Mutating an antibody against a bacterial ferredoxin

The target was a bacterial ferredoxin with this sequence: MRVAEVSEIRPGTSKLVVGPFDKPMALFNVNGQIFAINAVCPHRGGPLAAGTLTGSVVGCPWHGWTFDVTTGQPDHPGGHSVAAYDVKVEGGVVYVGWLTR

The starting binder was an antibody Fv: VH: QVQLVQSGAEVKKPGSSVKVSCEASGVTSNDYSLSWVRQAPGQGLEWMGGILLISGTTNYAQKFQGRVTITADGLTSTVYMELSRLRSEDTAVYFCARGLGGTERIASPFYIWGQGTMVTVSA VL: DIQMTQSPSSLSASVGDRVTITCRASQSVSNRLNWYQQKPGKAPSLLIFSISHSLSGVPSRFSGSGSGTDFTLTISSLQPEDFATYYCQQQYDDPSTFGQGTKVEIK

Co-folded model of the target and the binder:
């Protein structure tokens, strides 16, 4: 599914998109590569697309839970994960998840 | 584009109730909230309350407590808002809006909105 | 309830102008401040959330800034399609509340 232009998401920044089945997804540009995770922090629903991105790790702006955006895995042992979605970039356009539907 | 589709306009008498529906097209996740926001003619936006879809937990603005009920039907992906004991000042467009939400709090930006439902309350 | 006060209530501007709209909260709302655009006869649409972040597809001329109680929406170069009413919203405390709106008219 087409969700954004790469030019909308500068390195080190993020963007909120609406993915397949209206799923809210957060896109992150890590050194020119785009990664996608669920936009909803599993703690209390904070917006991960507004989190502080340090390298590949995003901190939720509400309570500071951290996630590696390349994998969806928590940055610390014993933390919770978030869903990570497949991303394809073609012709400067970002596609996420189920591109064929 | 996926949209929230609301039920049609209603004309009601004072003292009655109205029930407005908000249906998501297609299959949706349950990791969001749905809120109701109204707008009286020529006026601004007023949050009435919302529901967390994953838990069914509701939260209402105190102004509407006891008059508003928000319910969800997961089988049809439809959320309902019922407002009772209607008054002329309840004349407004009623919007449903999807926001982010976990298990405990209706929060986050309203990133998808329904088209609105006009409710007119007149004698 | 947290009162949100927008300024100005309306403004007239020309295409290409820089436009600023301010929003003041009666108490701190932390970073839980959003901006919406509403065109006549339409539902609101999300522009900016968490002070300065945007939904994909929102033109880069829209930006948000501020902290705590004082927030600003800026349109760096006004376009004809930006004729609308703009609302700020806090989601820090219940009930979530909106500013009274700022109507932007093209001169």
């Amino acid at each position: 599914m087409r969700v954004a232009e790469v030019s909308e998401i500068r390195p080190g920044t993020s963007k909120l998109v609406v993915g397949p089945f209206d799923k809210p997804m957060a896109l992150f540009n890590v050194n020119g590569q785009i990664f996608a995770i669920n936009a909803v922090c599993p703690h209390r629903g904070g917006p991960l697309a507004a989190g502080t991105l340090t390298g590949s790790v995003v901190g939720c702006p509400w309570h500071g839970w951290t996630f590696d955006v390349t994998t969806g895995q928590p940055d610390h042992p014993g933390g919770h994960s978030v869903a990570a979605y497949d991303v394809k970039v073609e012709g400067g356009v970002v596609y996420v998840g189920w591109l064929t539907r | 584009q996926v949209q929230l589709v609301q039920s049609g306009a209603e004309v009601k008498k004072p003292g009655s109730s109205v029930k407005v529906s908000c249906e998501a097209s297609g299959v949706t996740s349950n990791d969001y909230s749905l809120s109701w926001v109204r707008q009286a003619p020529g006026q601004g936006l007023e949050w009435m309350g919302g529901i967390l879809l994953i838990s069914g937990t509701t939260n209402y603005a105190q102004k509407f407590q006891g008059r508003v009920t928000i319910t969800a039907d997961g089988l049809t992906s439809t959320v309902y808002m019922e407002l009772s004991r209607l008054r002329s000042e309840d004349t407004a467009v009623y919007f449903c809006a999807r926001g982010l939400g976990g298990t405990e709090r209706i929060a986050s930006p309203f990133y998808i909105w329904g088209q609105g439902t006009m409710v007119t309350v007149s004698a | 309830d947290i009162q949100m006060t927008q300024s100005p209530s309306s403004l007239s501007a020309s295409v290409g102008d820089r436009v600023t709209i301010t929003c003041r909260a009666s108490q701190s709302v932390s970073n839980r401040l959003n901006w919406y655009q509403q065109k006549p006869g339409k539902a609101p649409s999300l522009l900016i959330f968490s002070i300065s972040h945007s939904l994909s597809g929102v033109p880069s001329r829209f930006s948000g800034s501020g902290s705590g109680t004082d927030f600003t929406l800026t349109i760096s170069s006004l376009q004809p399609e930006d004729f609308a009413t703009y609302y700020c919203q806090q989601q820090y405390d219940d009930p979530s509340t909106f500013g009274q709106g700022t109507k932007v008219e093209i001169k």

The site combined strand residues, including L16, V18, D22 and P24, with loops bearing V40, R44, P47, A50 and W62. Antibody residues are numbered sequentially along each chain and labelled heavy-chain or light-chain; unlabelled residues belong to the target. None of these antibodies was made or assayed, so every structure and every effect on binding is a prediction. Each variant was built on, and compared with, the best design so far, called the template.

The first variant combined heavy-chain G102T with light-chain R32Y, F49Y and S54A. In CDR-H3, heavy-chain G102 had grazed R44 and G45. Light-chain R32 had rested on W62, light-chain F49 had covered L16, P47, A49 and A50, and light-chain S54 had hydrogen-bonded to K15. Predicted affinity fell sharply, and no reliable binding pose emerged. Alanine cannot make the serine's side-chain hydrogen bond, and the threonine may have crowded the loop, but the blame could not be assigned.

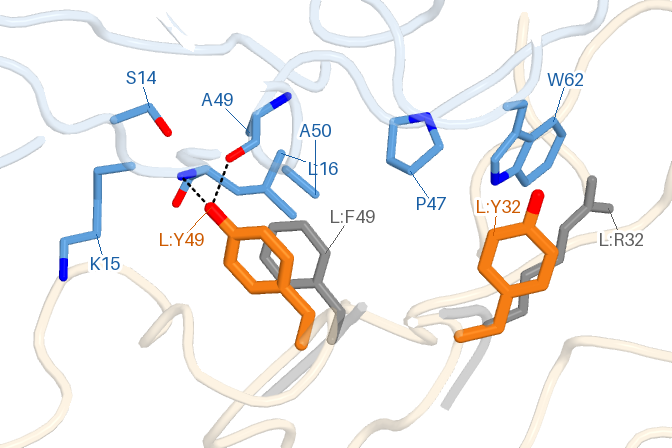
Light-chain F49Y and R32Y near L16, P47, A50 and W62, with old side chains in gray, new ones in orange and target residues in blue. Throughout, dashed lines are the polar contacts of just the one model drawn; a bond that most other predictions lack is treated as absent in the text.

Next came heavy-chain I112Y alone, in CDR-H3, where the isoleucine had packed against V18 and D22. This was computed to be highly unfavorable. With no trustworthy pose to inspect, we can only infer that a long aromatic side chain did not fit the space the isoleucine had filled.

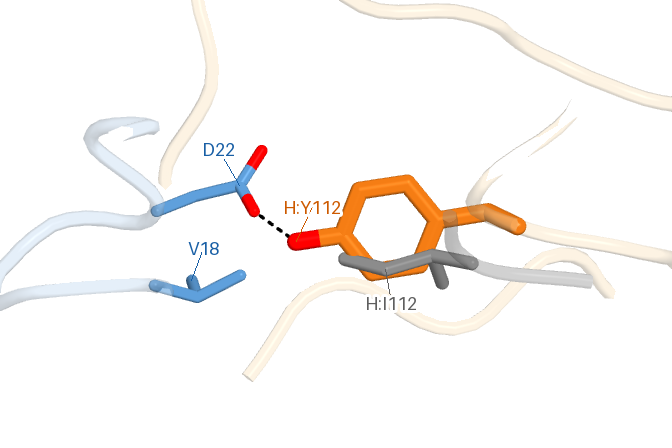
Heavy-chain I112Y beside V18 and D22.

In CDR-L2, light-chain L55W was paired with S56M. The leucine had touched L16. The serine had hydrogen-bonded to E8 and the backbone of V3, lain against K15 and V17, and made a backbone-to-backbone hydrogen bond with L16. The variant ranked far worse and could not be placed with confidence. Methionine has no hydroxyl to replace the serine's, and either new side chain may have been too large.

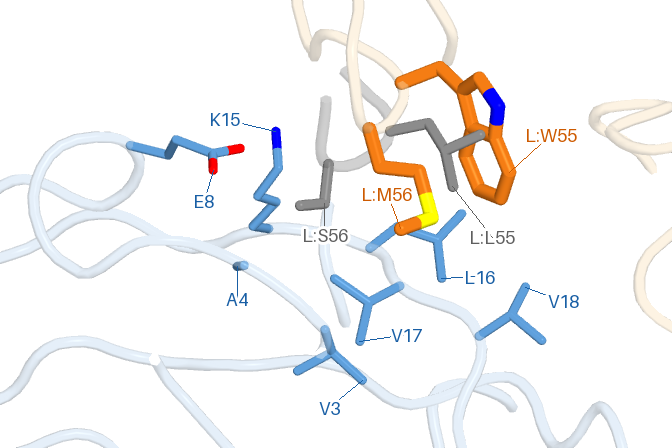
Light-chain S56M and L55W with V3, E8 and the strand from K15 to V18.

Heavy-chain Y111H was then tried with light-chain F49L. The tyrosine, in CDR-H3, had packed on V18 and P24, and the framework phenylalanine on L16, P47, A49 and A50. The modelled interface deteriorated, and the starting design remained the template. The histidine only brushed V18, and the leucine held only A50. Heavy-chain S29 picked up hydrogen bonds to D22, while heavy-chain D31 lost one to N38. A smaller, more polar ring probably suited the nonpolar V18 and P24 surface poorly, though its effect was not isolated.

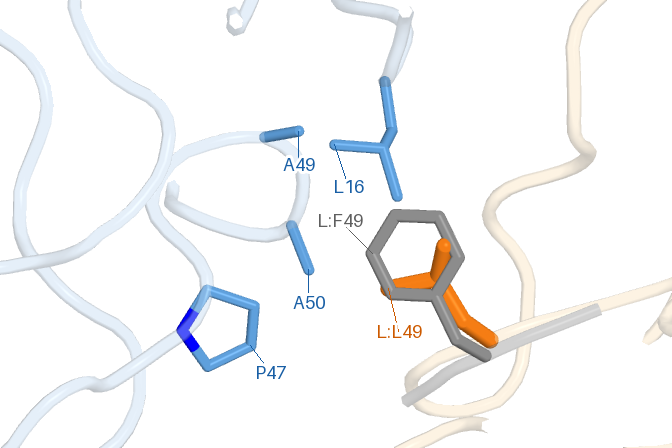
Light-chain F49L with L16, P47, A49 and A50.

Heavy-chain L100F changed a CDR-H3 residue that had sat against P24, V40 and P47. Predicted affinity rose, and this variant became the template. The phenylalanine kept those partners and also reached L16 and A39. Its broad ring apparently filled this hydrophobic patch more completely, enough to outweigh losing the heavy-chain D31 hydrogen bond to N38 and the heavy-chain R105 contact with W62.

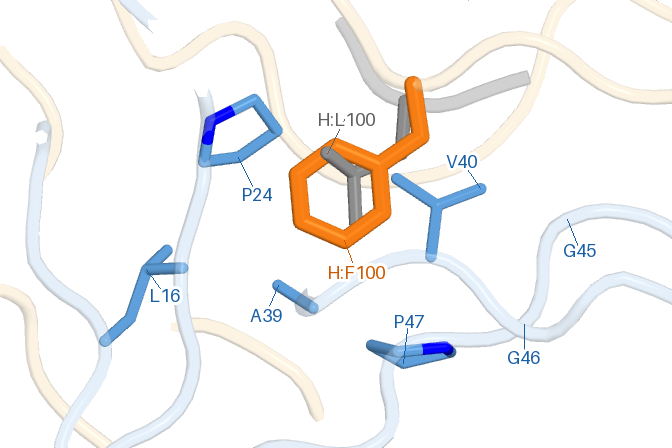
Heavy-chain L100F among L16, P24, A39, V40 and P47.

On that background, heavy-chain T103E was combined with light-chain F49L. The CDR-H3 threonine had only skimmed H43 and R44, while the phenylalanine had spanned L16, P47, A49 and A50. The pair was predicted to strengthen binding, and both mutations were kept. The leucine now packed on L16 and P47. The glutamate remained at the fringe, but neighboring heavy-chain E104 added packing against R44. Extra negative charge near that arginine may have helped, although the contacts did not settle the cause. Notice that the same light-chain mutation had fared differently in different company.

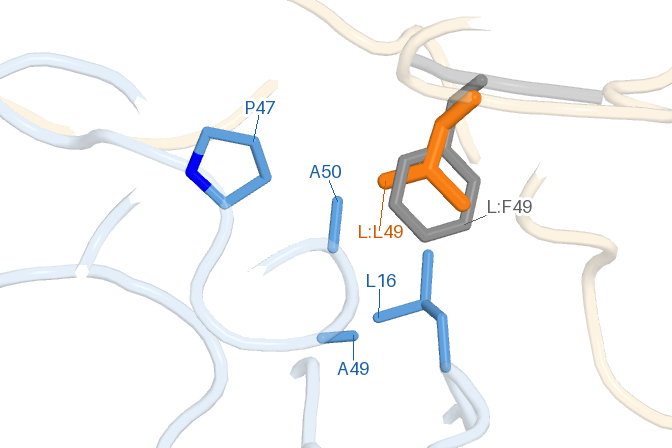
Light-chain F49L shown against L16, P47, A49 and A50.

Light-chain N31Q and L55F followed. The asparagine, in CDR-L1, had hydrogen-bonded to the backbone of P61, and the leucine had touched L16. Predicted affinity was essentially unchanged, so the template stayed. The phenylalanine extended to V18, but the longer glutamine gave up the hydrogen bond. Light-chain S56 also lost E8 and K15, and light-chain L49 lost P47. Gains and losses may simply have cancelled.

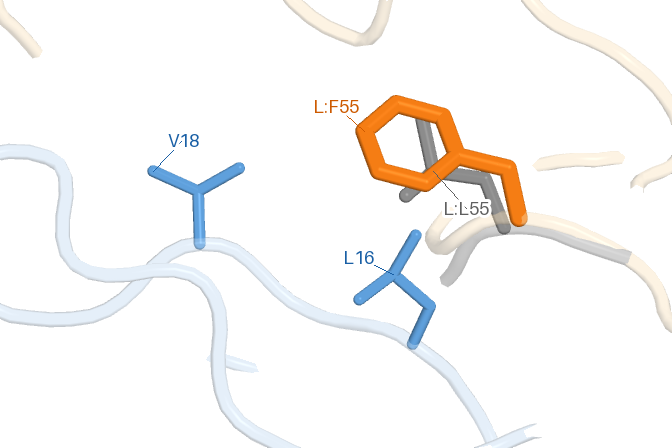
Light-chain L55F next to L16 and V18.

Another variant joined heavy-chain E103Q to light-chain R32H, H53Y and S56W. The glutamate had lain loosely by H43 and R44, the arginine on W62 and the histidine on A50, while the serine had bonded to V3, E8 and L16. These changes were predicted to weaken binding severely, leaving no dependable pose. Tryptophan in the serine's closely surrounded position was a plausible culprit, but only one of several.

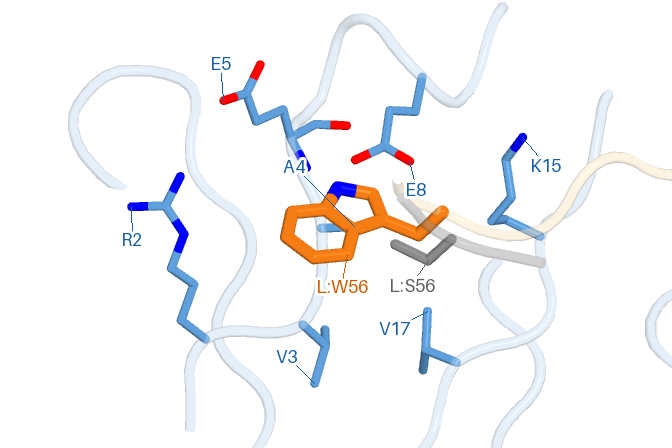
Light-chain S56W, with the variant laid onto the earlier design's pose, near V3, E8, K15 and V17.

Light-chain R32Q and S56G altered the arginine lying on W62 and the serine hydrogen-bonded to V3, E8 and L16. The result ranked much worse. The glutamine still touched W62, whereas the glycine kept only the backbone bond to L16. Losing the serine's hydroxyl and packing was the visible cost. Arginine can also engage a tryptophan ring through its positive charge, which glutamine cannot, so both mutations may have mattered.

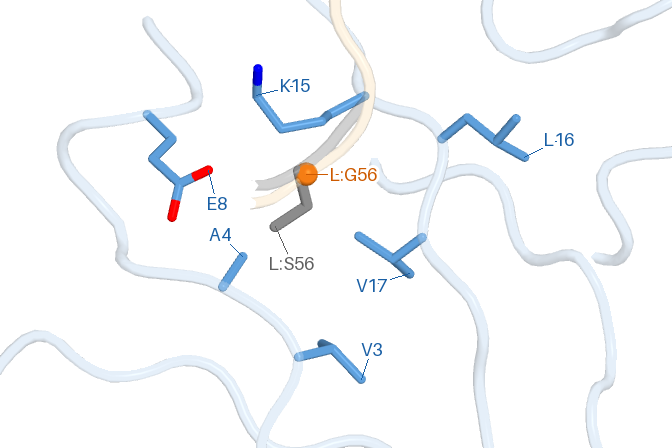
Light-chain S56G with V3, E8, K15, L16 and V17.

Light-chain Q91D, in CDR-L3, replaced a glutamine that had made only marginal contact with W62. It was computed to be unfavorable. The aspartate found no steady partner on the target. Elsewhere, heavy-chain R98 lost its salt bridge with D22 and heavy-chain F100 lost P24, although light-chain L49 gained A50. The new charge may have disturbed the neighboring loops and shifted the pose.

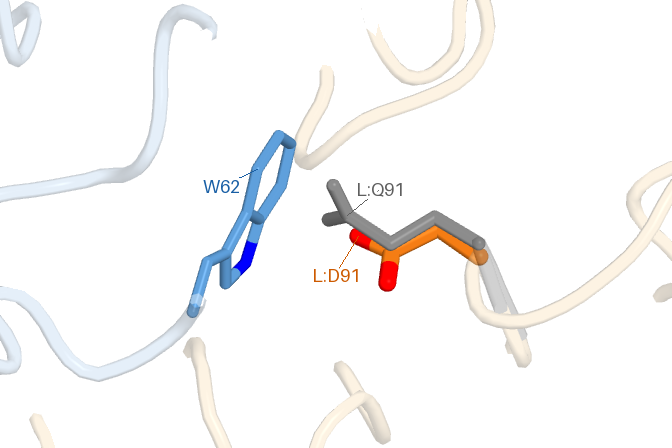
Light-chain Q91D near W62.

Heavy-chain T58A, P109I and Y111F were then introduced with light-chain L55F. Neither the CDR-H2 threonine nor the CDR-H3 proline had steadily touched the target. In this template, the tyrosine had packed on P24 and the leucine on L16. The modelled interface improved, and all four entered the template. Heavy-chain I109 reached P47, and both new phenylalanines added V18 to their predecessors' contacts, while the alanine stayed clear of the target. Light-chain S56 again lost E8 and K15, and light-chain L49 lost P47. Fuller nonpolar coverage probably explained the gain, though this variant could not apportion the credit.

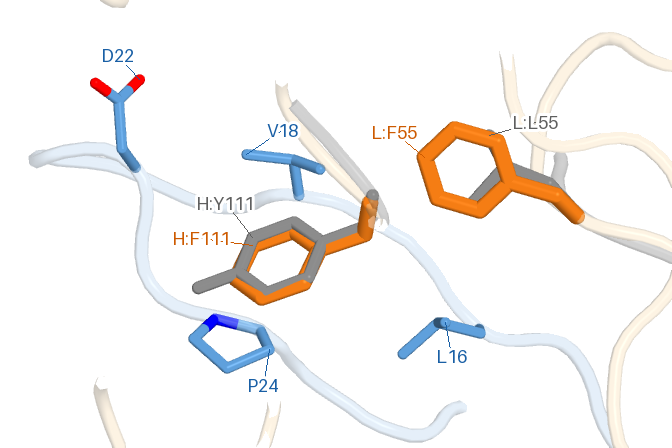
Heavy-chain Y111F and light-chain L55F around L16, V18, D22 and P24.

Heavy-chain E104D came with light-chain L49K, S54N and Q91S. The glutamate had formed a salt bridge with R44, the leucine had packed on L16, the serine had hydrogen-bonded to K15, and the glutamine had grazed W62. Predicted affinity dropped steeply, and the pose became uncertain. Possibly the shorter aspartate could not reach R44, or the lysine brought an unwelcome charge against L16.

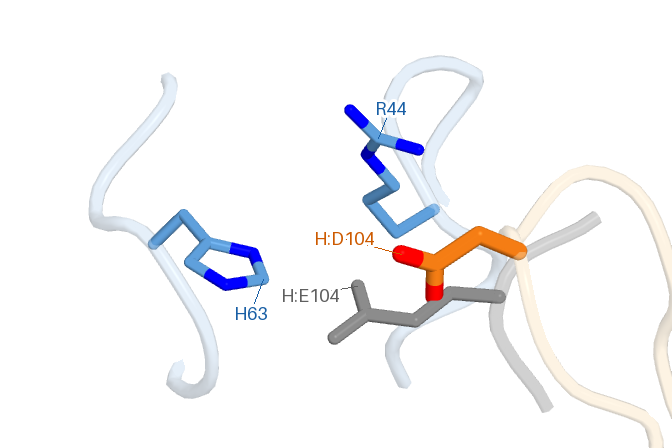
Heavy-chain E104D, with the variant laid onto the earlier design's pose, beside R44 and H63.

The next set was heavy-chain G102I and F111W with light-chain R32V and S50N. The glycine had been just within reach of R44 and G45, and the serine of A50. The phenylalanine had covered V18 and P24, and the arginine W62. This variant ranked far below the template. Yet the isoleucine packed on H43, R44 and G45, the tryptophan added D22, and the valine kept W62. The asparagine packed on P47, A50 and P61 and hydrogen-bonded to W62. The contacts did not explain the outcome, a reminder that touching more of a target need not mean fitting it better.

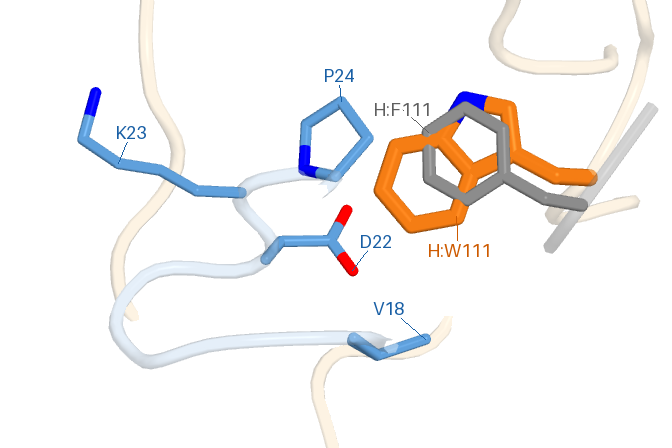
Heavy-chain F111W with V18, D22, K23 and P24.

Heavy-chain S29F and F100I were combined with light-chain R32Y and S56I. Heavy-chain S29, in CDR-H1, had hydrogen-bonded to K23, and heavy-chain F100 had filled the patch from L16 to V40 and P47. Light-chain R32 had lain on W62, and light-chain S56 had bonded to V3 and L16. The combination was predicted to weaken binding. Heavy-chain F29 made no steady contact, and heavy-chain I100 no longer reached A39 or V40. The tyrosine kept W62, while light-chain I56 traded the V3 hydrogen bond for packing on A4, E8 and K15. Lost hydrogen bonds and a less filled patch could both have contributed.

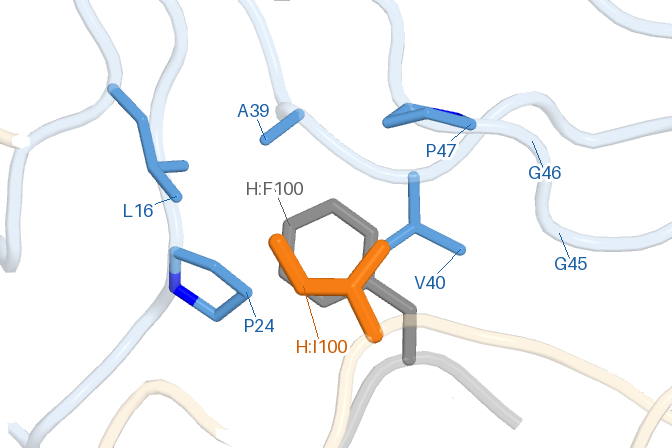
Heavy-chain F100I among L16, P24, A39, V40 and P47.

Heavy-chain E104G and light-chain F55K replaced the glutamate paired with R44 and the ring covering L16 and V18. Predicted affinity fell. The glycine had no stable contact, and the lysine retained only L16. Heavy-chain E103 picked up R44, W62 and H63, but apparently that did not make up for the lost salt bridge and nonpolar packing.

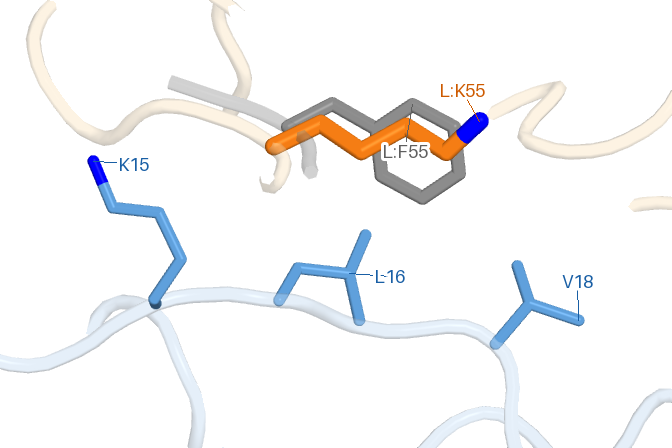
Light-chain F55K beside K15, L16 and V18.

Light-chain F55L, on its own, put the original leucine back where the ring had touched L16 and V18. The modelled interface deteriorated. The leucine reached only L16, and hydrogen bonds to N38 and P61 disappeared elsewhere, although light-chain S56 recovered E8. This single reversal showed that phenylalanine was preferred in this template, probably because it bridged L16 and V18.

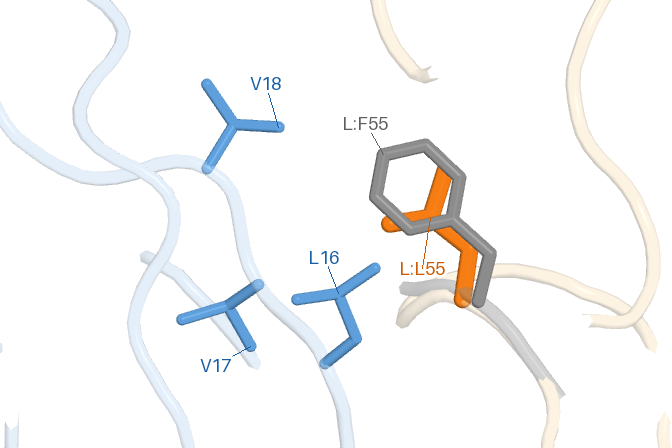
Light-chain F55L along L16, V17 and V18.

Heavy-chain Y32T and E103P changed a CDR-H1 tyrosine that had packed on P24 and a glutamate that by then had no steady contact. The pair was computed to be favorable and was carried forward. The threonine still touched P24, the proline stayed off the target, and heavy-chain V27 gained a backbone-to-backbone hydrogen bond with F21. The smaller residue may have let CDR-H1 settle closer, or the proline may have stiffened CDR-H3; the two were not separated.

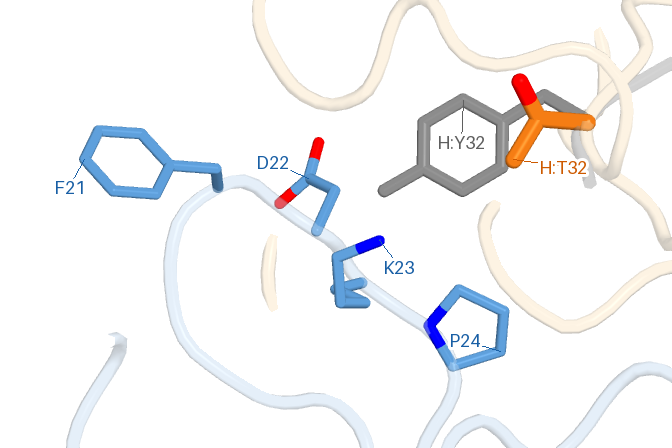
Heavy-chain Y32T with F21, D22, K23 and P24.

Heavy-chain F111V was paired with light-chain L49D. The phenylalanine had packed on V18 and P24, and the leucine on L16. These mutations were predicted to weaken binding greatly. Both new residues made only glancing contacts, heavy-chain F100 lost A39 and P47, and the backbone bond to F21 was gone, despite some new contacts at the edges. Valine was probably too short, and aspartate poorly suited to a hydrophobic neighbor.

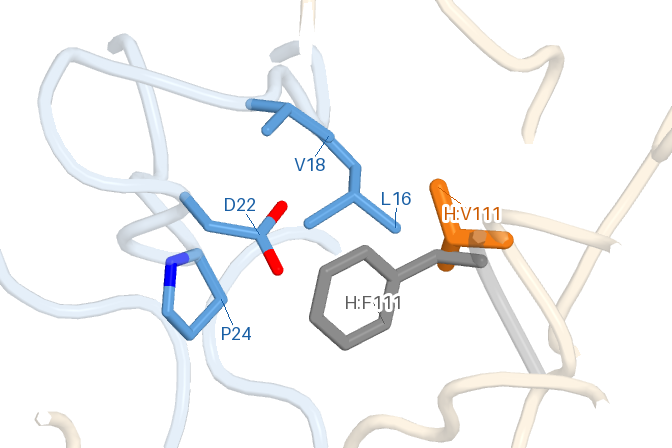
Heavy-chain F111V with L16, V18, D22 and P24.

The best design overall was therefore the template carrying heavy-chain Y32T, T58A, L100F, T103P, P109I and Y111F with light-chain F49L and L55F. It ranked far better than the start, and its interface was predicted with confidence.

Its sequence was: VH: QVQLVQSGAEVKKPGSSVKVSCEASGVTSNDTSLSWVRQAPGQGLEWMGGILLISGTANYAQKFQGRVTITADGLTSTVYMELSRLRSEDTAVYFCARGFGGPERIASIFFIWGQGTMVTVSA VL: DIQMTQSPSSLSASVGDRVTITCRASQSVSNRLNWYQQKPGKAPSLLILSISHSFSGVPSRFSGSGSGTDFTLTISSLQPEDFATYYCQQQYDDPSTFGQGTKVEIK

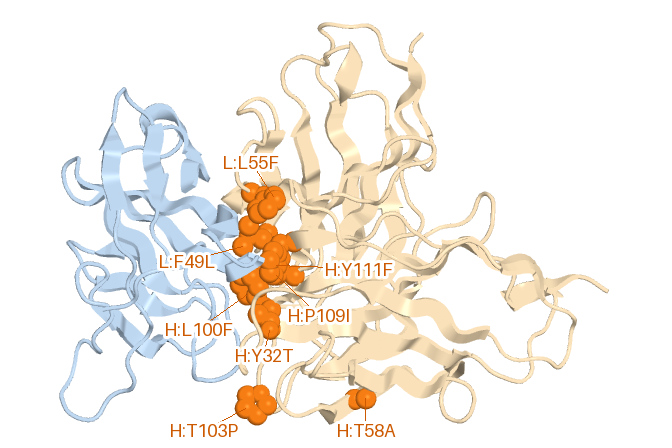
The whole final complex, with the target in pale blue, the binder in pale orange and side chains that differ from the start as orange spheres.

So what did this target want? Above all, the predictions favored close hydrophobic coverage of L16, V18, P24, V40 and P47. Phenylalanine at heavy-chain 100 and light-chain 55 had the clearest support, each from a single mutation. Phenylalanine at heavy-chain 111, isoleucine at heavy-chain 109 and 112, and leucine at light-chain 49 completed that surface. Around it, the best model held heavy-chain R98 against D22, heavy-chain D31 against N38, light-chain N31 against P61 and light-chain S54 against K15. The predictions also favored keeping serine at light-chain 56 for its hydrogen bonding and arginine at light-chain 32 over W62. Every variant replacing either ranked worse, though always alongside other mutations.

The predictions argued directly against tyrosine at heavy-chain 112 and aspartate at light-chain 91. More tentatively, they disfavored charge at light-chain 49 or 55, a side chain at heavy-chain 102, loss of the glutamate at heavy-chain 104, and histidine, valine or tryptophan at heavy-chain 111. What they favored was nonpolar side chains sized to their spaces, with polar partners kept around the rim.